# Reading the Thioesterase Surface: A Binder Design Walkthrough

The target is a thioesterase domain-containing protein from Pseudomonadota, and the binder is a 64-residue miniprotein with two main helices.

Target sequence: MAVESCENRHARLRLDVDHTHLSPGGTVSRPTMMLLADTAVYAAILSTMGAVVLSVTTNLNINFLRKPEPHRSLFGESKLMKVGKRLIVGKVIIYSEHDQEPVAHATCKYSIPPEPISSQDRC

Starting binder sequence: AKSIIKKLPKASLYKNIYYRVNKIIYIIKKTGKYSYRILYRLYKLFIKAFLSLFKSLYKYLIKA

A model of the two together, with the target as the first chain:
Amino acid sequence: MAVESCENRHARLRLDVDHTHLSPGGTVSRPTMMLLADTAVYAAILSTMGAVVLSVTTNLNINFLRKPEPHRSLFGESKLMKVGKRLIVGKVIIYSEHDQEPVAHATCKYSIPPEPISSQDRC
Amino acid sequence: AKSIIKKLPKASLYKNIYYRVNKIIYIIKKTGKYSYRILYRLYKLFIKAFLSLFKSLYKYLIKA
């Protein structure tokens, strides 16, 4: 899994699909798309708030719109819709390589623990 | 700020990765569609995916 871009409140990830991402029927598994959605929002969180916040997923709602071709990469494009003190809401659109139509759409909620950030070290 | 991700202690990073993966696997487990054997395979796959993400993010963000 690779970061193609990330900036304030936005990220784009690529997932190169292999056999571990496939269901027994040879289609991209739904857990694989859920993983891509969560990681794409998480990358946007880190790009926005830095490595100090390792937020906890509390909710993931995903709509599976089209079946992606199993031999193509997947892309997760995320946007943070809300960045609060303890709540982050993000959305993700998943695309298949060479396909302009989305294969999935997700919304994710993350809680930020109230733990103080360590001042020792650069992270 | 650019060195923050590079300097993260590995133990803290792994702890957070395991915690996040456990949460996602729990969400998937609640669907009731997957055996524990499949959930364990997904758990290992997701750990690998998060480690790969941090390597790529680290490379992307500290380039300056």
């Amino acid at each position: 899994m690779a970061v193609e871009s990330c900036e304030n409140r936005h990220a784009r990830l690529r997932l190169d699909v292999d056999h571990t991402h496939l269901s027994p029927g040879g289609t991209v598994s739904r857990p694989t798309m859920m993983l891509l959605a969560d990681t794409a929002v998480y990358a946007a969180i880190l790009s926005t708030m830095g490595a100090v916040v390792l937020s906890v997923t509390t909710n993931l709602n995903i709509n599976f719109l089209r079946k992606p071709e199993p031999h193509r990469s997947l892309f997760g494009e995320s946007k943070l819709m809300k960045v609060g003190k303890r709540l982050i809401v993000g959305k993700v659109i998943i695309y298949s390589e060479h396909d302009q139509e989305p294969v999935a759409h997700a919304t994710c909620k993350y809680s930020i623990p109230p733990e103080p950030i360590s001042s020792q070290d650069r992270c | 700020a650019k060195s923050i991700i590079k300097k993260l202690p590995k133990a803290s990073l792994y702890k957070n990765i395991y915690y996040r993966v456990n949460k996602i696997i729990y969400i998937i487990k609640k669907t009731g569609k997957y055996s524990y054997r499949i959930l364990y395979r997904l758990y290992k796959l997701f750990i690998k995916a998060f480690l790969s993400l941090f390597k790529s993010l680290y490379k992307y963000l500290i380039k300056a």

All structures and binding outcomes here come from computer prediction; nothing was measured at the bench.

## Trial 1: N16S and S56M

This trial made two swaps in the binder, N16S on helix 1 and S56M on helix 2. Predicted binding was greatly reduced, and the best design so far remained the starting one. N16 had rested against the target's L54. S56 had sat beside A2 and V3 and made an H-bond to the backbone of V3. The variant's pose was too uncertain to read new contacts from. Methionine is bulkier than serine and cannot replace its hydroxyl, which may have hurt, but the trial doesn't separate the two swaps.

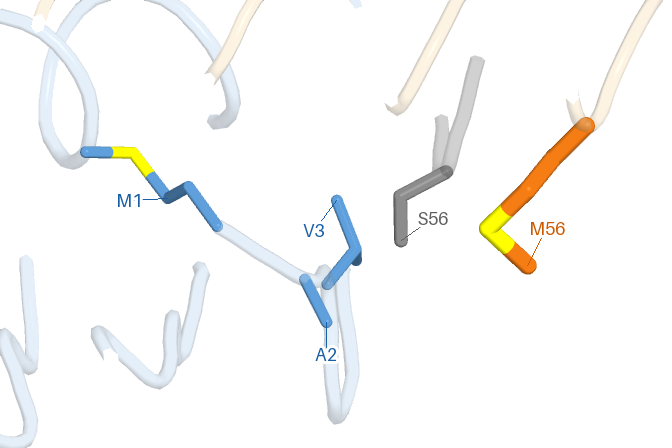
S56M near target residues M1, A2 and V3, with the old side chain in gray, the new one in orange and the target in blue; the variant is laid onto the earlier design's pose. The close-ups each come from a single predicted structure, whose polar contacts are dashed; a bond that most other predictions lack is treated as absent in the text.

## Trial 2: Y19F and S56P

Helix 1 received Y19F, and helix 2 received S56P. The pair was predicted to be strongly deleterious, so neither swap was kept. Y19 had packed against the target's V56, while S56 held its place beside A2 and V3 with the H-bond to V3's backbone. No reliable pose emerged for the variant. Proline fits poorly inside a helix and has no hydroxyl to offer, so S56P is a plausible cause, though Y19F cannot be cleared.

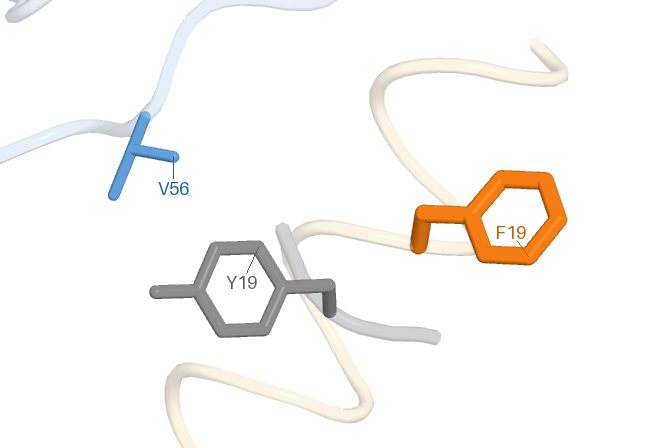
Y19F near target residue V56, with the variant laid onto the earlier design's pose.

## Trial 3: L42Q and L45F

Both swaps fell on helix 2: L42Q near its start, and L45F one turn further on. The variant ranked far lower, and the best design so far did not change. L42 had packed on the target's P31, and L45 had only grazed T20 and H21. With the new pose uncertain, their replacements' contacts are unknown. Glutamine is polar where leucine had offered a greasy surface to P31, which probably didn't help; the share owed to L45F is unknown.

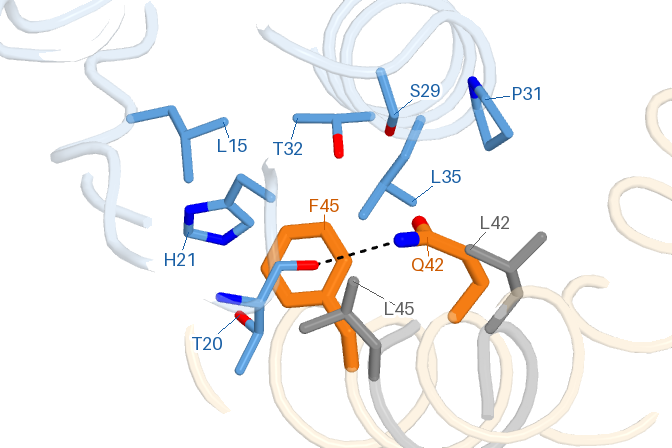
L42Q and L45F near target residues L15, T20, H21, S29, P31, T32 and L35.

## Trial 4: F46Q and L57P

Helix 2 was changed twice more, with F46Q in its first half and L57P toward its end. The pair was computed to be highly unfavorable and was dropped. F46 had lain against the target's P31 and L35, and L57 against V3 and L46. The model gave no trustworthy placement for the variant. One swap replaced an aromatic ring with a polar chain and the other put proline into a helix; either could plausibly do damage, and they were not tested apart.

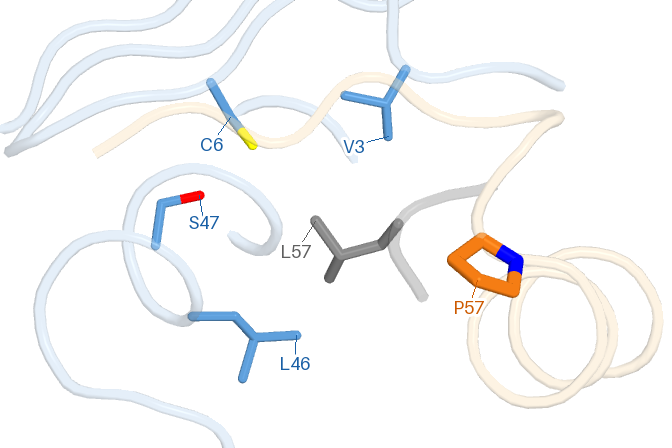
L57P near target residues V3, C6, L46 and S47, with the variant laid onto the earlier design's pose.

## Trial 5: A1S and F50Y

This trial paired A1S, at the binder's loose first residue, with F50Y in the middle of helix 2. Predicted binding was improved, and both swaps were carried forward. Residue 1 had no steady contact with the target before or after. F50 had packed on L35, T39 and Y42; Y50 kept all of that and added an H-bond to D38. Tyrosine is in effect phenylalanine with a hydroxyl, so the likely gain is a polar partner for D38 at no cost in packing. Elsewhere, I27 settled on T57, and K33 moved away from the like-charged R30.

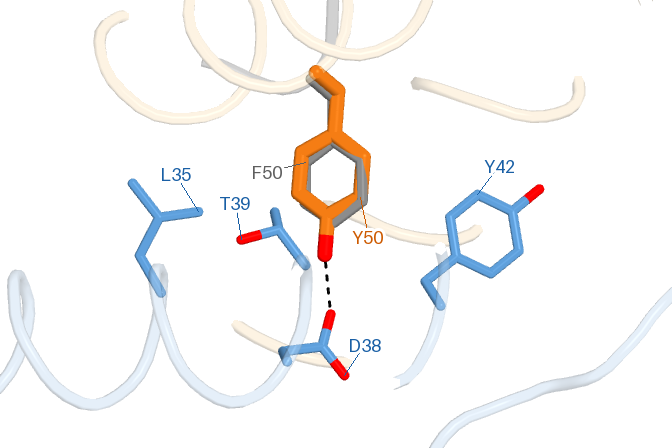
F50Y near target residues L35, D38, T39 and Y42.

## Trial 6: K23R, T31D and L45I

Two swaps were on helix 1, K23R and T31D, and one was on helix 2, L45I. Together they left predicted binding about unchanged, and the best design so far was kept. R23 still packed on the target's V56, and it added packing on T57 and an H-bond to that residue's backbone. D31 lost the faint touch T31 had made on M34, and I45 stayed on T20 as L45 had. K33 also came back near R30, a like charge. Small gains and losses may have offset each other.

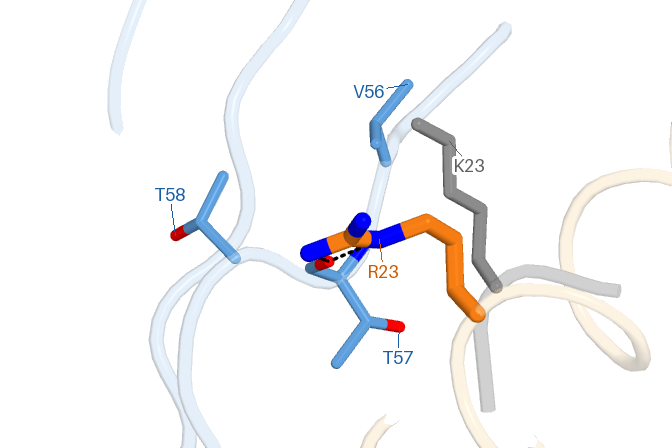
K23R near target residues V56, T57 and T58.

## Trial 7: L8Q, T31I and Y50D

The swaps were L8Q in the loop before helix 1, T31I at the far end of that helix, and Y50D on helix 2. The combination was expected to reduce affinity severely, and none of it was retained. L8 had no steady contact in this design, and T31 only brushed M34. Y50 had much more to lose: its packing on L35, T39 and Y42 and its H-bond to D38. The variant's pose could not be trusted. Aspartate would bring a negative charge toward the target's own negative D38, a likely but unisolated problem.

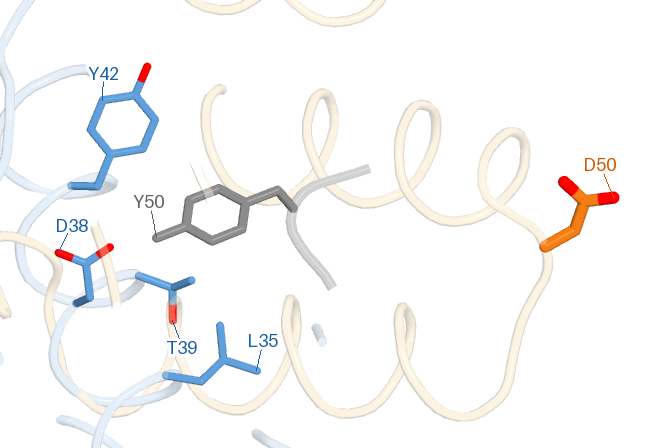
Y50D near target residues L35, D38, T39 and Y42, with the variant laid onto the earlier design's pose.

## Trial 8: L45F and L57V

Helix 2 took both swaps, L45F and L57V. The variant ranked lower, and the best design so far stood. F45 left T20 for H21 and L35. V57 kept L46 but exchanged V3 for C6 and A43. Other residues shifted too: R20 reached Y110, F54 reached A51 and L61 reached S47, while I27 lost T57, S52 lost its H-bond to the backbone of M1, and S56 lost A2. Valine is shorter than leucine, which may explain the lost hold on V3, but contacts moved in both directions and don't settle the cause.

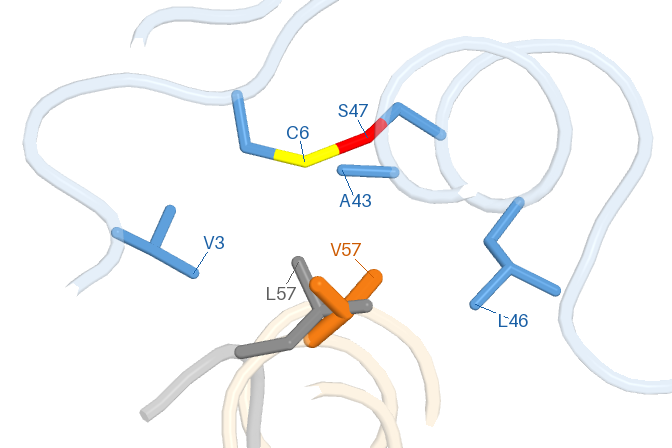
L57V near target residues V3, C6, A43, L46 and S47.

## Trial 9: I28R and L61N

I28R changed helix 1 and L61N changed the end of helix 2. The two were predicted to be deleterious, and neither was adopted. I28 had packed on the target's P31 and M34; R28 scarcely met M34. L61 had only skimmed C6, and N61 made no steady contact. Y19 and K23 also came off V56, and I24 came off D38, despite new contacts from R20 to Y110 and L45 to L35. A charged arginine is a poor match for the nonpolar P31 and M34, the likeliest reason.

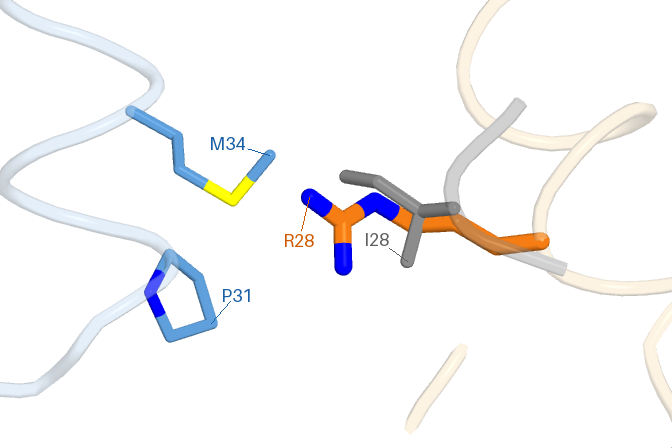
I28R near target residues P31 and M34, with the old binder laid onto the new pose.

## Trial 10: R20F and L53P

R20F replaced a charged residue on helix 1, and L53P altered helix 2. Predicted binding was sharply reduced, so the best design so far was unchanged. R20 had formed a salt bridge with the target's D38, packed on Y42, and made H-bonds to both the side chain and the backbone of S55. L53 had packed on L13 and T39. No dependable pose was found for the variant. Phenylalanine has no charge to pair with D38, while proline disfavors a helix; the trial cannot apportion the blame.

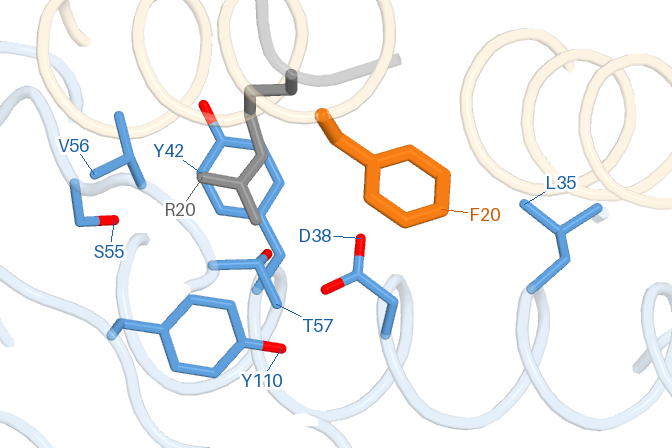
R20F near target residues L35, D38, Y42, S55, V56, T57 and Y110, with the variant laid onto the earlier design's pose.

## Trial 11: I28V, L42Y and L45M

One swap, I28V, was on helix 1; the others, L42Y and L45M, were on helix 2. The set was predicted to be beneficial, and all three joined the best design so far. V28 kept its packing on P31 and M34. Y42 held on to P31 and also met S29, and M45 kept T20 while adding H21. T31 now packed on M34 as well. Larger or longer side chains at 42 and 45 probably covered more of the target, though the trial doesn't show which swap mattered most.

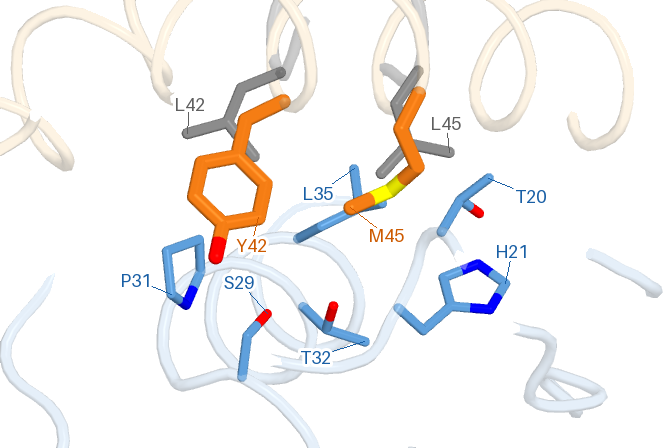
L42Y and L45M near target residues T20, H21, S29, P31, T32 and L35.

## Trial 12: K2R, Y34Q and S52T

The swaps were K2R near the start of the chain, Y34Q in the loop between the helices, and S52T on helix 2. They were expected to reduce affinity, and the previous best was retained. R2 only grazed C123. Q34 lost Y34's packing on P31, and T52 still packed on M1 but no longer made the H-bond to its backbone. T31 also let go of M34, while L8 gained A51 and I27 gained M34. Losing tyrosine's aromatic surface beside P31 is a reasonable suspect, alongside the lost H-bond.

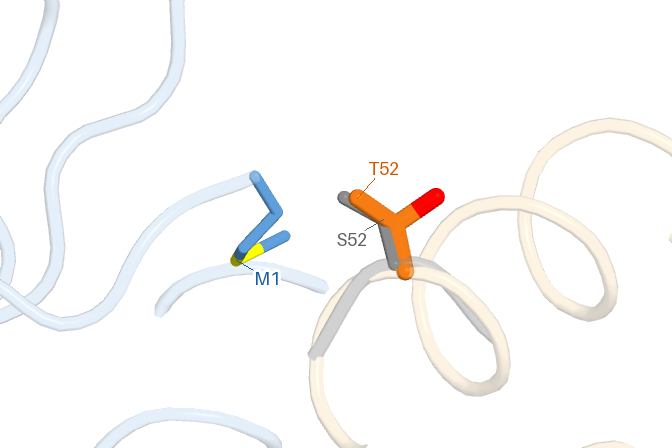
S52T near target residue M1.

## Trial 13: Y19R and I24L

Helix 1 carried both swaps, Y19R and I24L. Predicted binding was improved, and the pair was carried forward. Y19 had packed on V56, whereas R19 only lightly touched L54 and V56. L24 kept I24's contact with D38 and added L35. L8 picked up A51, and M45 gave up T20. The extra nonpolar contact between L24 and L35 may account for the gain, but Y19R was never tested alone.

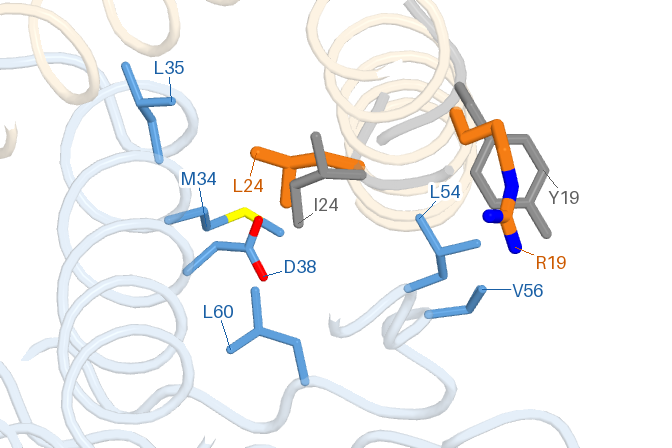
Y19R and I24L near target residues M34, L35, D38, L54, V56 and L60.

## Trial 14: R20K and S52E

This trial combined R20K on helix 1 with S52E on helix 2. The result was predicted to be neutral, so the best design so far was left alone. K20 preserved the salt bridge with D38, the packing on Y42 and the H-bond to T57, but lost the H-bonds to S55 and the contact with Y110. E52 kept both the packing on M1 and the H-bond to its backbone. I27 gained T57, and M45 regained T20. Lysine keeps arginine's positive charge, which probably preserved what mattered most.

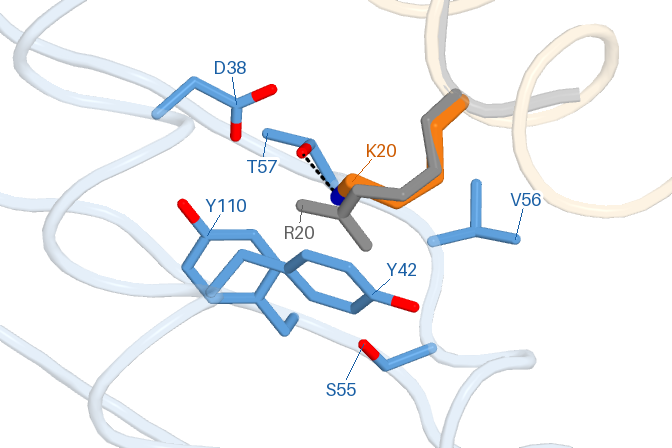
R20K near target residues D38, Y42, S55, V56, T57 and Y110.

## Trial 15: K2I, K23R and S52E

K2I sat near the chain's start, K23R on helix 1 and S52E on helix 2. The variant ranked about level with the best design so far, which was not replaced. I2 barely reached S47. R23 packed on T57 just as K23 had, and E52 again matched S52's contacts with M1. R19, already present, gained packing on L54 and an H-bond to its backbone. The swapped positions changed little, in keeping with the flat result.

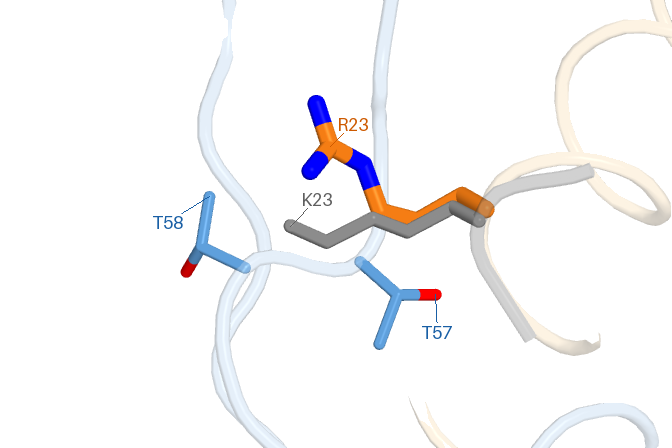
K23R near target residues T57 and T58.

## Trial 16: N16A and R20K

Both swaps, N16A and R20K, were on helix 1. Predicted binding was essentially unchanged, and neither was taken up. N16 had made an H-bond to the target's Y42 and packed on L54; A16 only skimmed Y42, V53 and L54. K20 kept the salt bridge with D38, the packing on Y42 and Y110, and the H-bond to T57. It lost its H-bonds to S55 and gained one to Y110. L8 slid from A51 to V53. The retained positive charge at 20 may have cushioned the loss at 16.

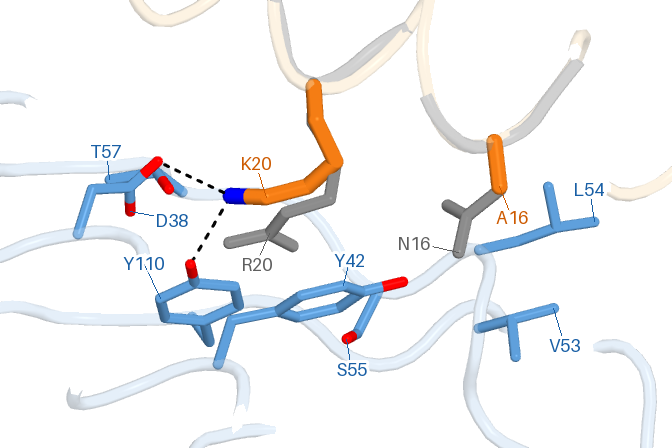
N16A and R20K near target residues D38, Y42, V53, L54, S55, T57 and Y110.

## Trial 17: L8M and Y50N

L8M changed the loop before helix 1, and Y50N changed the middle of helix 2. The pair was computed to be neither favorable nor unfavorable, and the best design so far stayed in place. M8 packed on A51 as L8 had. N50 merely brushed L35 and T39, losing Y42 and the H-bond to D38, and R20 lost its H-bonds to T57 and to the backbone of S55. The contacts don't explain why so much loss cost so little.

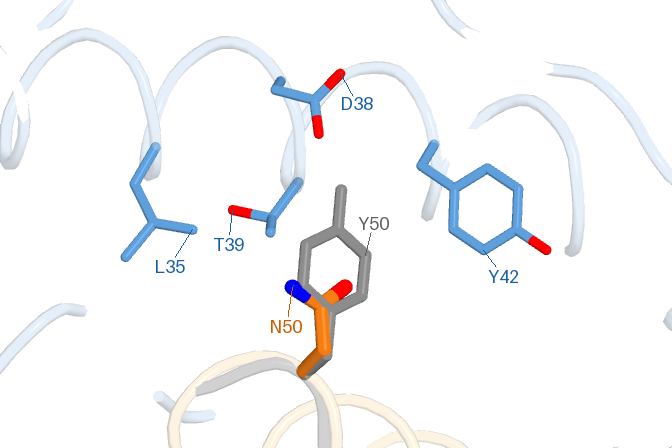
Y50N near target residues L35, D38, T39 and Y42.

## The final design

The best design overall was the one from trial 13, predicted to rank far above the start. It carries A1S, Y19R, I24L, I28V, L42Y, L45M and F50Y.

Final binder sequence: SKSIIKKLPKASLYKNIYRRVNKLIYIVKKTGKYSYRILYRYYKMFIKAYLSLFKSLYKYLIKA

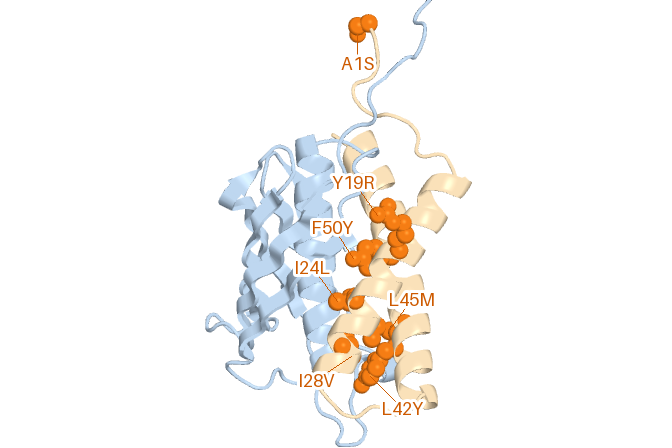
The whole final complex, with the target in pale blue, the binder in pale orange, and the side chains that differ from the start as orange spheres.

## What this target wants from a binder

The predictions favor a positive charge at binder position 20, facing the target's D38. Lysine did about as well as arginine there, while phenylalanine appeared only in a failed pair.

Around the target's P31, M34 and L35, they favor nonpolar or aromatic side chains: leucine at 24, valine or isoleucine at 28, tyrosine at 34 and 42, and phenylalanine at 46. Polar or charged replacements at 28, 34, 42 and 46 all came in losing combinations. Position 45 accepted isoleucine and methionine, but both trials with phenylalanine lost.

At position 50, tyrosine looks good and aspartate risky, yet asparagine's neutral result warns against treating the H-bond to D38 as essential. Near the target's first residues, serine at 56 and leucine at 57 are the safer choices, while position 52 tolerated glutamate.

Proline inside helix 2 is best avoided: every trial containing it fell far behind, though always with a partner swap. Most swaps were tested in company, so these are leads to test singly, and whether any of these designs truly binds remains unknown.